Fitting a nanobody to an exposed strand of a UPF0102 protein

An exposed stretch of strand poses a mixed chemical problem: its backbone offers hydrogen bonds, while its side chains alternate between greasy and polar, and a binder must accommodate both. Here the target is UPF0102 protein KC653_00345, from candidate phyla bacteria, and the binder is a 125-residue nanobody. All structures and outcomes below are predictions from a structural model, plausible but untested by experiment.

Target sequence: MKQELGRKGEQAAAAYLVREGFTVLAKNITIRAGEIDLLALAPCGTLVIVEVKTRASQRFGSSLESLSRKKQQSLKRTARILVKKMSWKRAWRIDLIGIDVMNHGRAQLRHIKNVELVH

Starting nanobody: QVQLQESGGGLVQPGGSLRLSCAASGLTFRISAMGWFRQAPGKEREFVAMIHLRIGLTDYADSVKGRFTISRDNGKNTVYLQMDSLKPEDTAVYYCAADTNGGSYSIKEESLNSWGQGTQVTVSS

Backbone model:
């Protein structure tokens, strides 16, 4: 159940990014260091690693609660390795997309740009 | 459907080189990444190398890094594995694999859904 919810959330995030003028380069990247949900180019040309958080919520969004310190460190490490493996030399950042799915199929999406992931 | 055909395997002495090729056919627009796995007798299949066909992301197993190079043909869904400085422990059946899961890129065997028949590489001391 949570796996299908996460897949639908990732699809919604990808569609949102396209509507906002991003180019989605890849989805569900798995390398030895870890996993990346989405990889995209912002309209300005910045490479964006996107973490998607999807939650079933009652009425208010809770998907944007801070990531655990472990998850933040893992995401930062995996992103740095990915950028190096791509030989990417321009600007890059990490964004968070939170999706709260309500009972009647309604969803709310929030996009936090340039998430600072340290300590 | 995606079909994968390997070629280029054979017998080579230690320190020698081989170049494997994998040509994709069928619904090739579904392919986002292609790569190589290998299996020696009595062992589990292991990751060797992977390349993303659009963004050029590459990855290698530690045991082959610096000796093997994955590349792709421009304008075709063909990938190559250049294997230099071959060692007896490189002896295995080499399988081409493709990722056709909606633009994904995975080095994990269980995530790949198109496989070739394999080509034997034998490094004989």
């Amino acid at each position: 159940m949570k796996q299908e919810l996460g897949r639908k959330g990732e699809q919604a995030a990808a569609a949102y990014l396209v509507r906002e003028g991003f180019t989605v380069l890849a989805k569900n990247i798995t390398i030895r260091a870890g996993e990346i949900d989405l990889l995209a180019l912002a309209p300005c040309g910045t490479l964006v690693i996107v973490e998607v958080k999807t939650r079933a919520s009652q009425r208010f969004g809770s998907s944007l609660e801070s990531l655990s310190r472990k998850k933040q460190q893992s995401l930062k490490r995996t992103a740095r390795i990915l950028v190096k493996k791509m030989s990417w030399k321009r600007a890059w950042r990490i964004d968070l997309i939170g999706i709260d799915v309500m009972n009647h199929g309604r969803a709310q999406l929030r996009h936090i740009k340039n998430v600072e992931l340290v300590h | 459907q995606v079909q994968l055909q390997e070629s280029g395997g054979g017998l080579v002495q230690p320190g020698g080189s081989l170049r494997l090729s994998c040509a994709a056919s069928g619904l090739t627009f579904r392919i986002s990444a292609m790569g190589w796995f290998r299996q020696a007798p009595g062992k589990e299949r292991e990751f060797v190398a992977m390349i993303h066909l659009r963004i050029g992301l590459t990855d290698y197993a530690d045991s082959v890094k610096g000796r093997f190079t994955i590349s792709r043909d421009n304008g075709k869904n063909t990938v190559y594995l250049q294997m230099d400085s071959l060692k007896p422990e490189d002896t295995a059946v080499y399988y081409c694999a493709a990722d056709t899961n909606g633009g994904s890129y995975s080095i994990k065997e269980e995530s790949l859904n198109s496989w070739g028949q394999g080509t034997q590489v034998t490094v004989s001391s």

Numbering runs sequentially along each chain, without an antibody scheme. At the start, the binder's CDR3 lies along target residues 27 to 32, while its CDR2 reaches target Leu25 and a helix bearing Leu82, Lys85 and Met86. Every mutation is in the binder, and each candidate is compared with the template, the best design so far.

Do G103E and K108Q together disrupt association with the target?

Result: Yes, predicted association is severely disrupted, and the template stays. In its CDR3, Gly103 makes a backbone hydrogen bond with target Lys27, while Lys108 rests against target Thr30 and forms a salt bridge with Glu35. The candidate cannot be placed reliably on the target. Glutamine lacks the charge for that bridge, and glutamate lacks glycine's backbone freedom, so either mutation could be responsible.

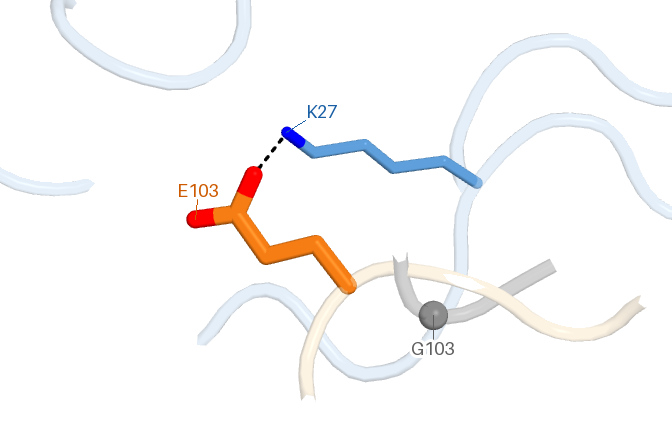
G103E near target Lys27, with the old side chain gray, the new one orange and target residues blue. Only one of the repeated predictions is pictured each time, with dashes for its possible hydrogen bonds; some don't hold up in repeat predictions, and the text doesn't count them.

What does S106Q do to the interaction with the target?

Result: It greatly loosens the modelled interaction, so the template is kept. Binder Ser106, in CDR3, only grazes target Thr30, yet glutamine there leaves no dependable bound arrangement. So light a contact does not explain the loss; perhaps the loop needs a small residue here to hold its shape.

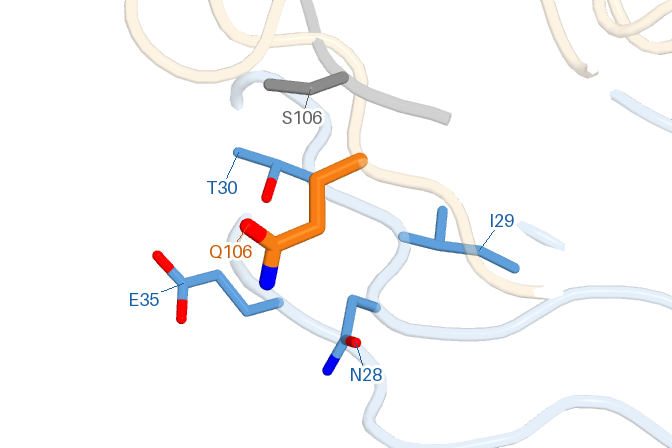
S106Q laid onto the template's pose, with target Asn28, Ile29, Thr30 and Glu35.

Does Y105F hurt binding?

Result: No, it is predicted to help greatly, and this candidate becomes the template. Like tyrosine, binder Phe105 lies against target Ile29 and Ile31 and bonds backbone to backbone with Thr30, but it adds a backbone bond with Asn28. Removing the hydroxyl plausibly lets the ring settle better on this greasy patch.

CDR2 shifts too. Binder His52 gains contact with target Ala26, and binder Asp59 meets Ile31 and bonds to the backbone of Arg32. Binder Ile55 and Leu57 leave target Met86, and Ile55 also leaves Leu25.

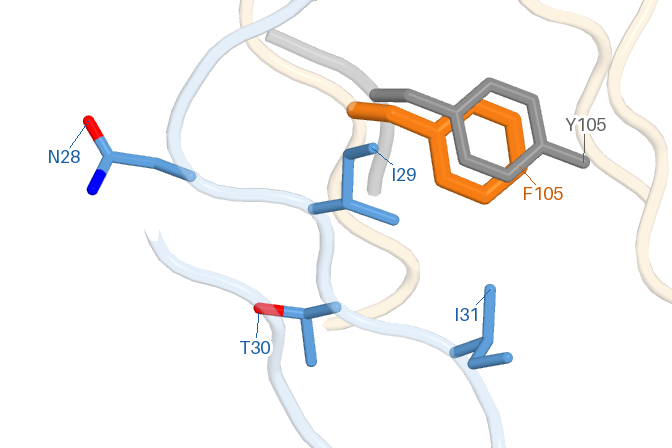
Y105F with target Asn28, Ile29, Thr30 and Ile31.

After L57I, F105R and I107V, does binding go down?

Result: Yes, expected binding falls steeply, and the template is unchanged. Its Leu57 touches target Leu82 and Lys85, while Phe105 and Ile107 cover the stretch from target Ile29 to Arg32. The candidate's position is too uncertain to assign new contacts. Putting charged arginine against two isoleucines is the likeliest cause, though it is not tested alone.

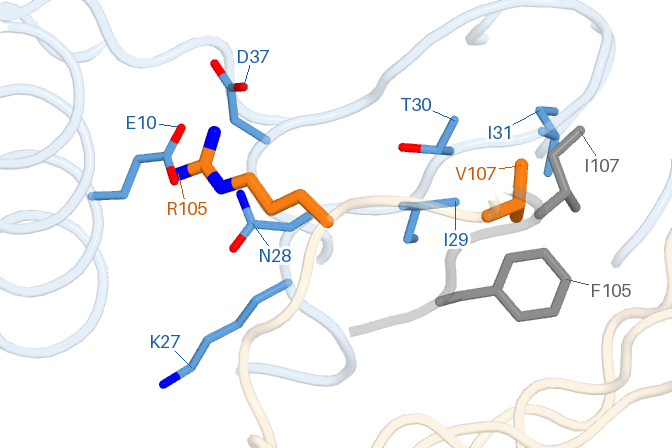
F105R and I107V laid onto the template's pose, with target residues including Ile29, Thr30 and Ile31.

True or false: relative to the template, N101R with I107V would favor binding.

Result: True, the prediction plainly improves, and both mutations carry forward. In CDR3, Asn101 has no lasting target contact, whereas arginine brushes target Asn28. Binder Val107 keeps isoleucine's backbone bond with Thr30 and its contacts with Ile31 and Arg32, but no longer nestles against Thr30. Binder Ser104 stops leaning on Asn28. These changes do not clearly explain the gain, but they show that valine is acceptable at 107.

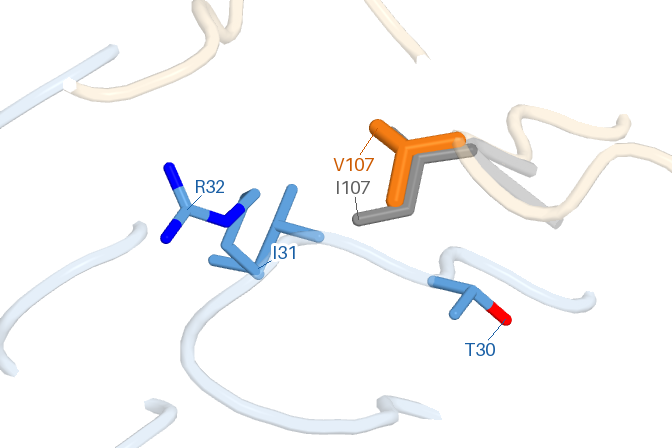
I107V with target Thr30, Ile31 and Arg32.

Do R101N and G103Y disrupt association?

Result: Yes, computed association suffers badly, and the template stands. Returning to Asn101 removes the light touch on target Asn28. Binder Tyr103 keeps glycine's backbone bond with Lys27 and spreads over target Leu25, Ala26 and Lys27. The added contact does not pay off, possibly because a side chain here strains the loop, although the reversal at 101 may contribute.

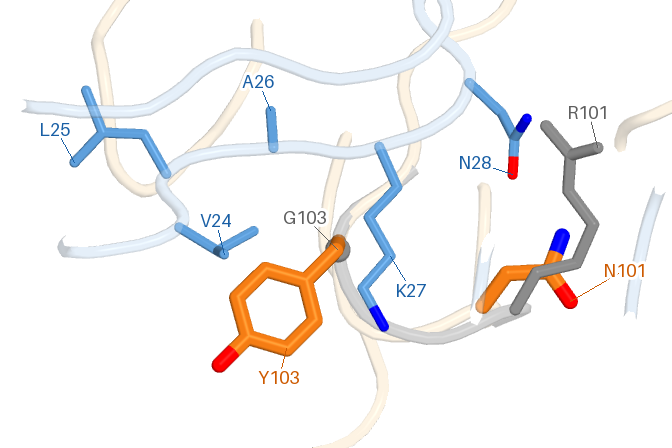
G103Y and R101N with target residues Val24 through Asn28.

What do G103Q and V107M do to the interaction?

Result: They loosen it sharply in the model, and neither is kept. The template's Gly103 and Val107 bond to the backbone of target Lys27 and Thr30, respectively, and no trustworthy complex emerges once both are replaced. Methionine is longer and floppier than valine and may fit poorly beside target Ile31 and Arg32, but losing glycine is an equally plausible cause.

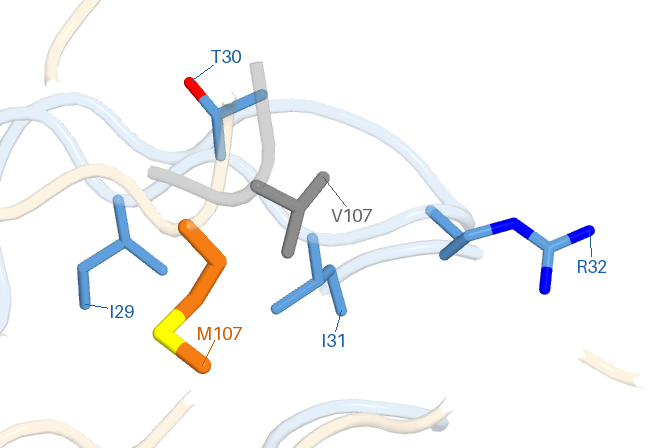
V107M laid onto the template's pose, with target Ile29, Thr30, Ile31 and Arg32.

Do R54T, G102L and S104R hurt binding?

Result: Yes, they badly hurt predicted binding, so the template remains. In CDR2, Arg54 bonds to the backbone of target Val24 and lies along Leu25; the shorter threonine holds neither. Binder Leu102 loses glycine's faint touch on Lys27. Binder Arg104 trades serine's bond to the Lys27 backbone for a hydrogen bond and close contact with Asn28.

Binder His52 also leaves target Ala26, and Phe105 loses its backbone bond with Asn28. The loops appear less well seated, though no single mutation can be blamed.

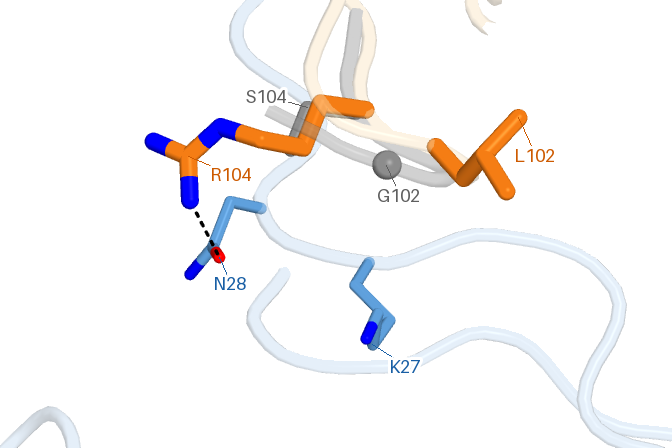
S104R and G102L with target Lys27 and Asn28.

After F29S, G102P and S104A, does binding go down?

Result: No, modelled binding plainly goes up, and all three enter the template. Binder position 29, in CDR1, has no persistent target contact with either residue. Pro102 skims target Lys27 as glycine does. Ala104 gives up serine's bond to the Lys27 backbone and only brushes Lys27 and Asn28, while binder Val107 gains contact with Thr30. Proline may stiffen CDR3 in a useful shape, but the credit cannot be divided.

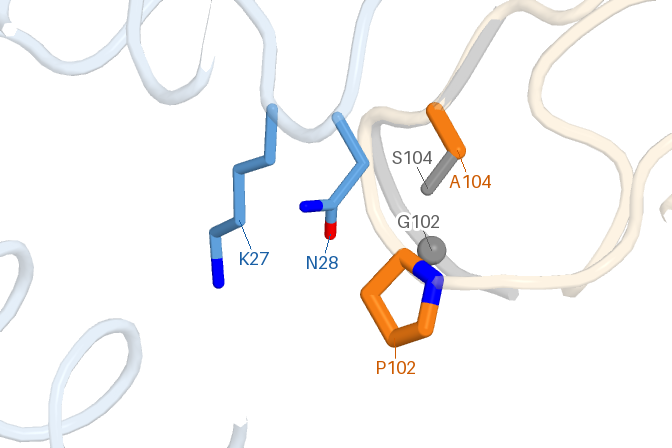
S104A and G102P with target Lys27 and Asn28.

True or false: R54K would favor binding.

Result: False; predicted binding is about the same, and the template keeps arginine. Binder Lys54 only grazes target Val24 and Leu25, losing arginine's bond to the Val24 backbone and its closer fit against Leu25. Those contacts seem dispensable, at least when another long, positive side chain takes over.

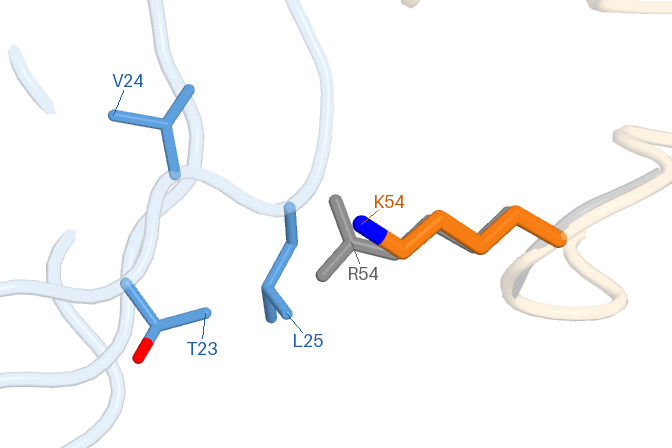
R54K with target Thr23, Val24 and Leu25.

Do G103K, A104L and V107E disrupt association?

Result: Yes, the model shows heavy disruption, and the template is retained. No reliable arrangement replaces the contacts of binder Gly103 and Ala104 near target Lys27, or of Val107 along Thr30 to Arg32. Two small residues become bulky, and a charge replaces the valine beside hydrophobic Ile31. Any of these could be costly.

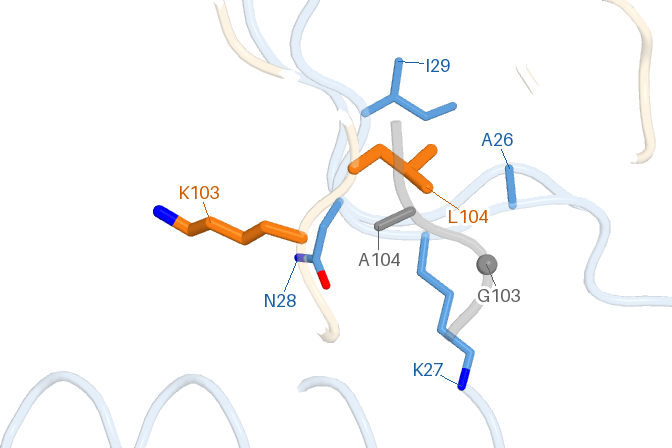
A104L and G103K laid onto the template's pose, with target Ala26, Lys27, Asn28 and Ile29.

What do R54K, F105L and S106T do to the interaction?

Result: They greatly loosen the predicted interaction, leaving the template in place. The candidate has no well-defined seat on the target. Since R54K alone changes little, suspicion falls on CDR3. Leucine may not match the ring of binder Phe105 across target Ile29, Thr30 and Ile31, and branched threonine may distort the loop where Ser106 grazes Thr30.

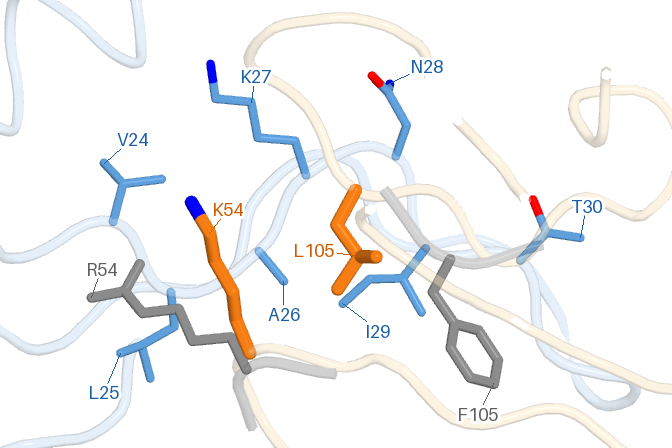
F105L and R54K laid onto the template's pose, with target residues Val24 through Thr30.

Do R54L, G103N and A104K hurt binding?

Result: Yes, computed binding is hurt severely, and none carries forward. Binder Leu54 loses arginine's hold on target Val24 and Leu25. Asn103 keeps the backbone bond with Lys27, adds a bond to the Leu25 backbone and touches Ala26. Lys104 presses on Lys27 and Asn28 and hydrogen bonds to the latter. Meanwhile binder His52 leaves Ala26, and Phe105 and Val107 lose their close fit with Thr30. The new contacts may come at the expense of better ones.

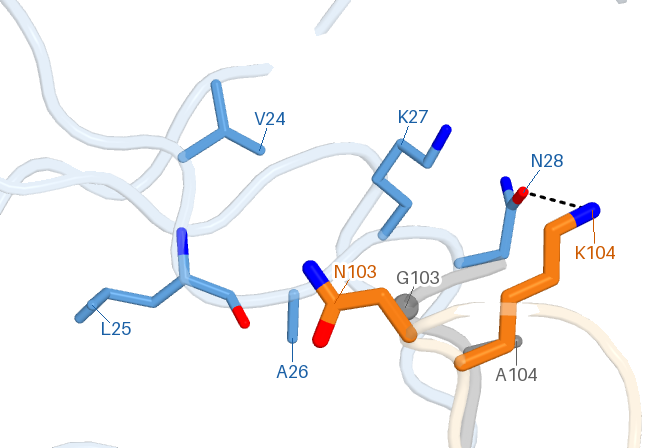
G103N and A104K with target residues Val24 through Asn28.

After A104D, does binding go down?

Result: Yes, expected binding drops a long way, and the template keeps alanine. Where binder Ala104 merely brushes target Lys27 and Asn28, aspartate sits against Asn28 and hydrogen bonds to it. Binder Phe105 and Val107 again lose their fit with Thr30. This lone mutation suggests that engaging Asn28 with a larger side chain pulls the rest of CDR3 out of position, consistent with the arginine and lysine candidates.

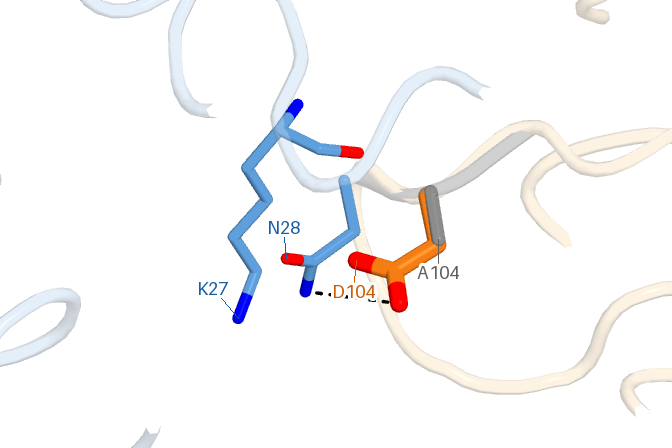
A104D with target Lys27 and Asn28.

True or false: D59Y, A104S and F105M together would favor binding.

Result: False; they plainly disfavor predicted binding, and the template holds. In CDR2, Tyr59 touches target Ile31 and Lys85 but loses aspartate's salt bridge with Lys85 and its hold on Arg32. Binder Ser104 restores the bond to the Lys27 backbone. Met105 bonds to the backbone of Asn28 and Thr30 but lacks the ring's contact with Ile29, Thr30 and Ile31.

Elsewhere, binder Leu57 gains target Ile29, but Arg54 leaves Leu25, Thr58 loses a backbone bond to Lys85, and Val107 loosens from Thr30. Binder Lys65 now lies near the like charge of target Lys85. Lost charge pairing and hydrophobic cover could both contribute.

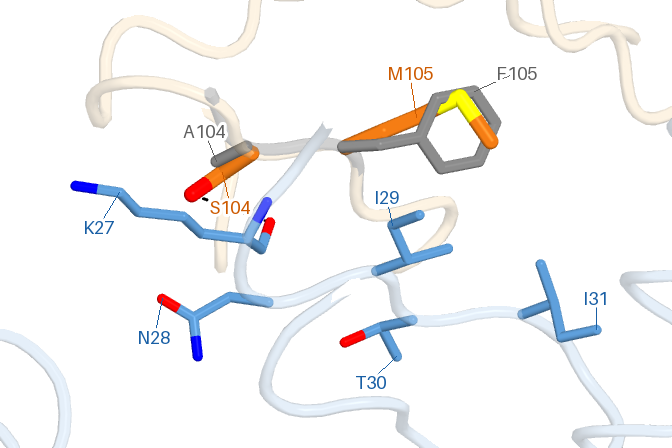
F105M and A104S with target residues Lys27 through Ile31.

The best design overall carries F29S, N101R, G102P, S104A, Y105F and I107V. It is predicted to bind far better than the starting nanobody, with a confidently modelled interface.

Final nanobody: QVQLQESGGGLVQPGGSLRLSCAASGLTSRISAMGWFRQAPGKEREFVAMIHLRIGLTDYADSVKGRFTISRDNGKNTVYLQMDSLKPEDTAVYYCAADTRPGAFSVKEESLNSWGQGTQVTVSS

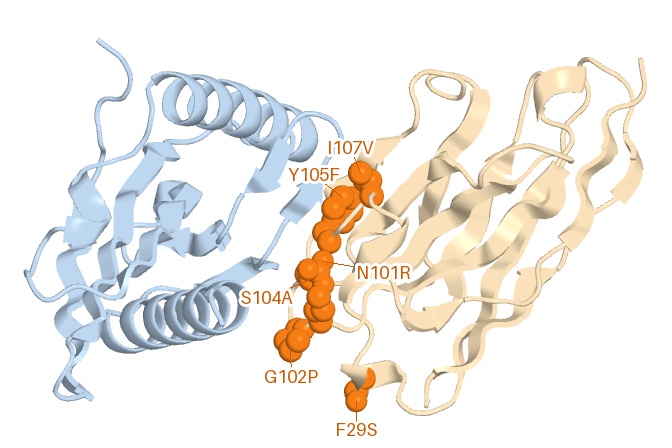
The final complex, with the target pale blue, the binder pale orange and side chains that differ from the start as orange spheres.

The predictions favor a CDR3 whose backbone pairs with the target at Lys27 and Thr30, through binder positions 103, 105 and 107. The clearest preference is phenylalanine at 105, covering target Ile29 and Ile31, with a compact hydrophobic residue such as valine at 107. Small residues are favored around the ring: glycine at 103, alanine or serine at 104 and serine at 106. Every replacement of Gly103 fares badly, though always alongside other mutations. Arg101 and Pro102 belong to improved candidates, but their individual worth is unknown.

Around this core, the favored design pairs binder Asp59 with target Lys85, Asp62 with Arg32 and Lys108 with Glu35. Binder Phe47 rests on Arg32, His52 on Ala26, Ile55 on Leu25 and Leu57 on the helix, while position 54 accepts arginine or lysine. The predictions argue against enlarging 103, 104 or 106, putting charge at 105 or 107, or giving up the ring at 105. An extra hydrogen bond appears to be a poor trade when it disturbs the fit along the strand.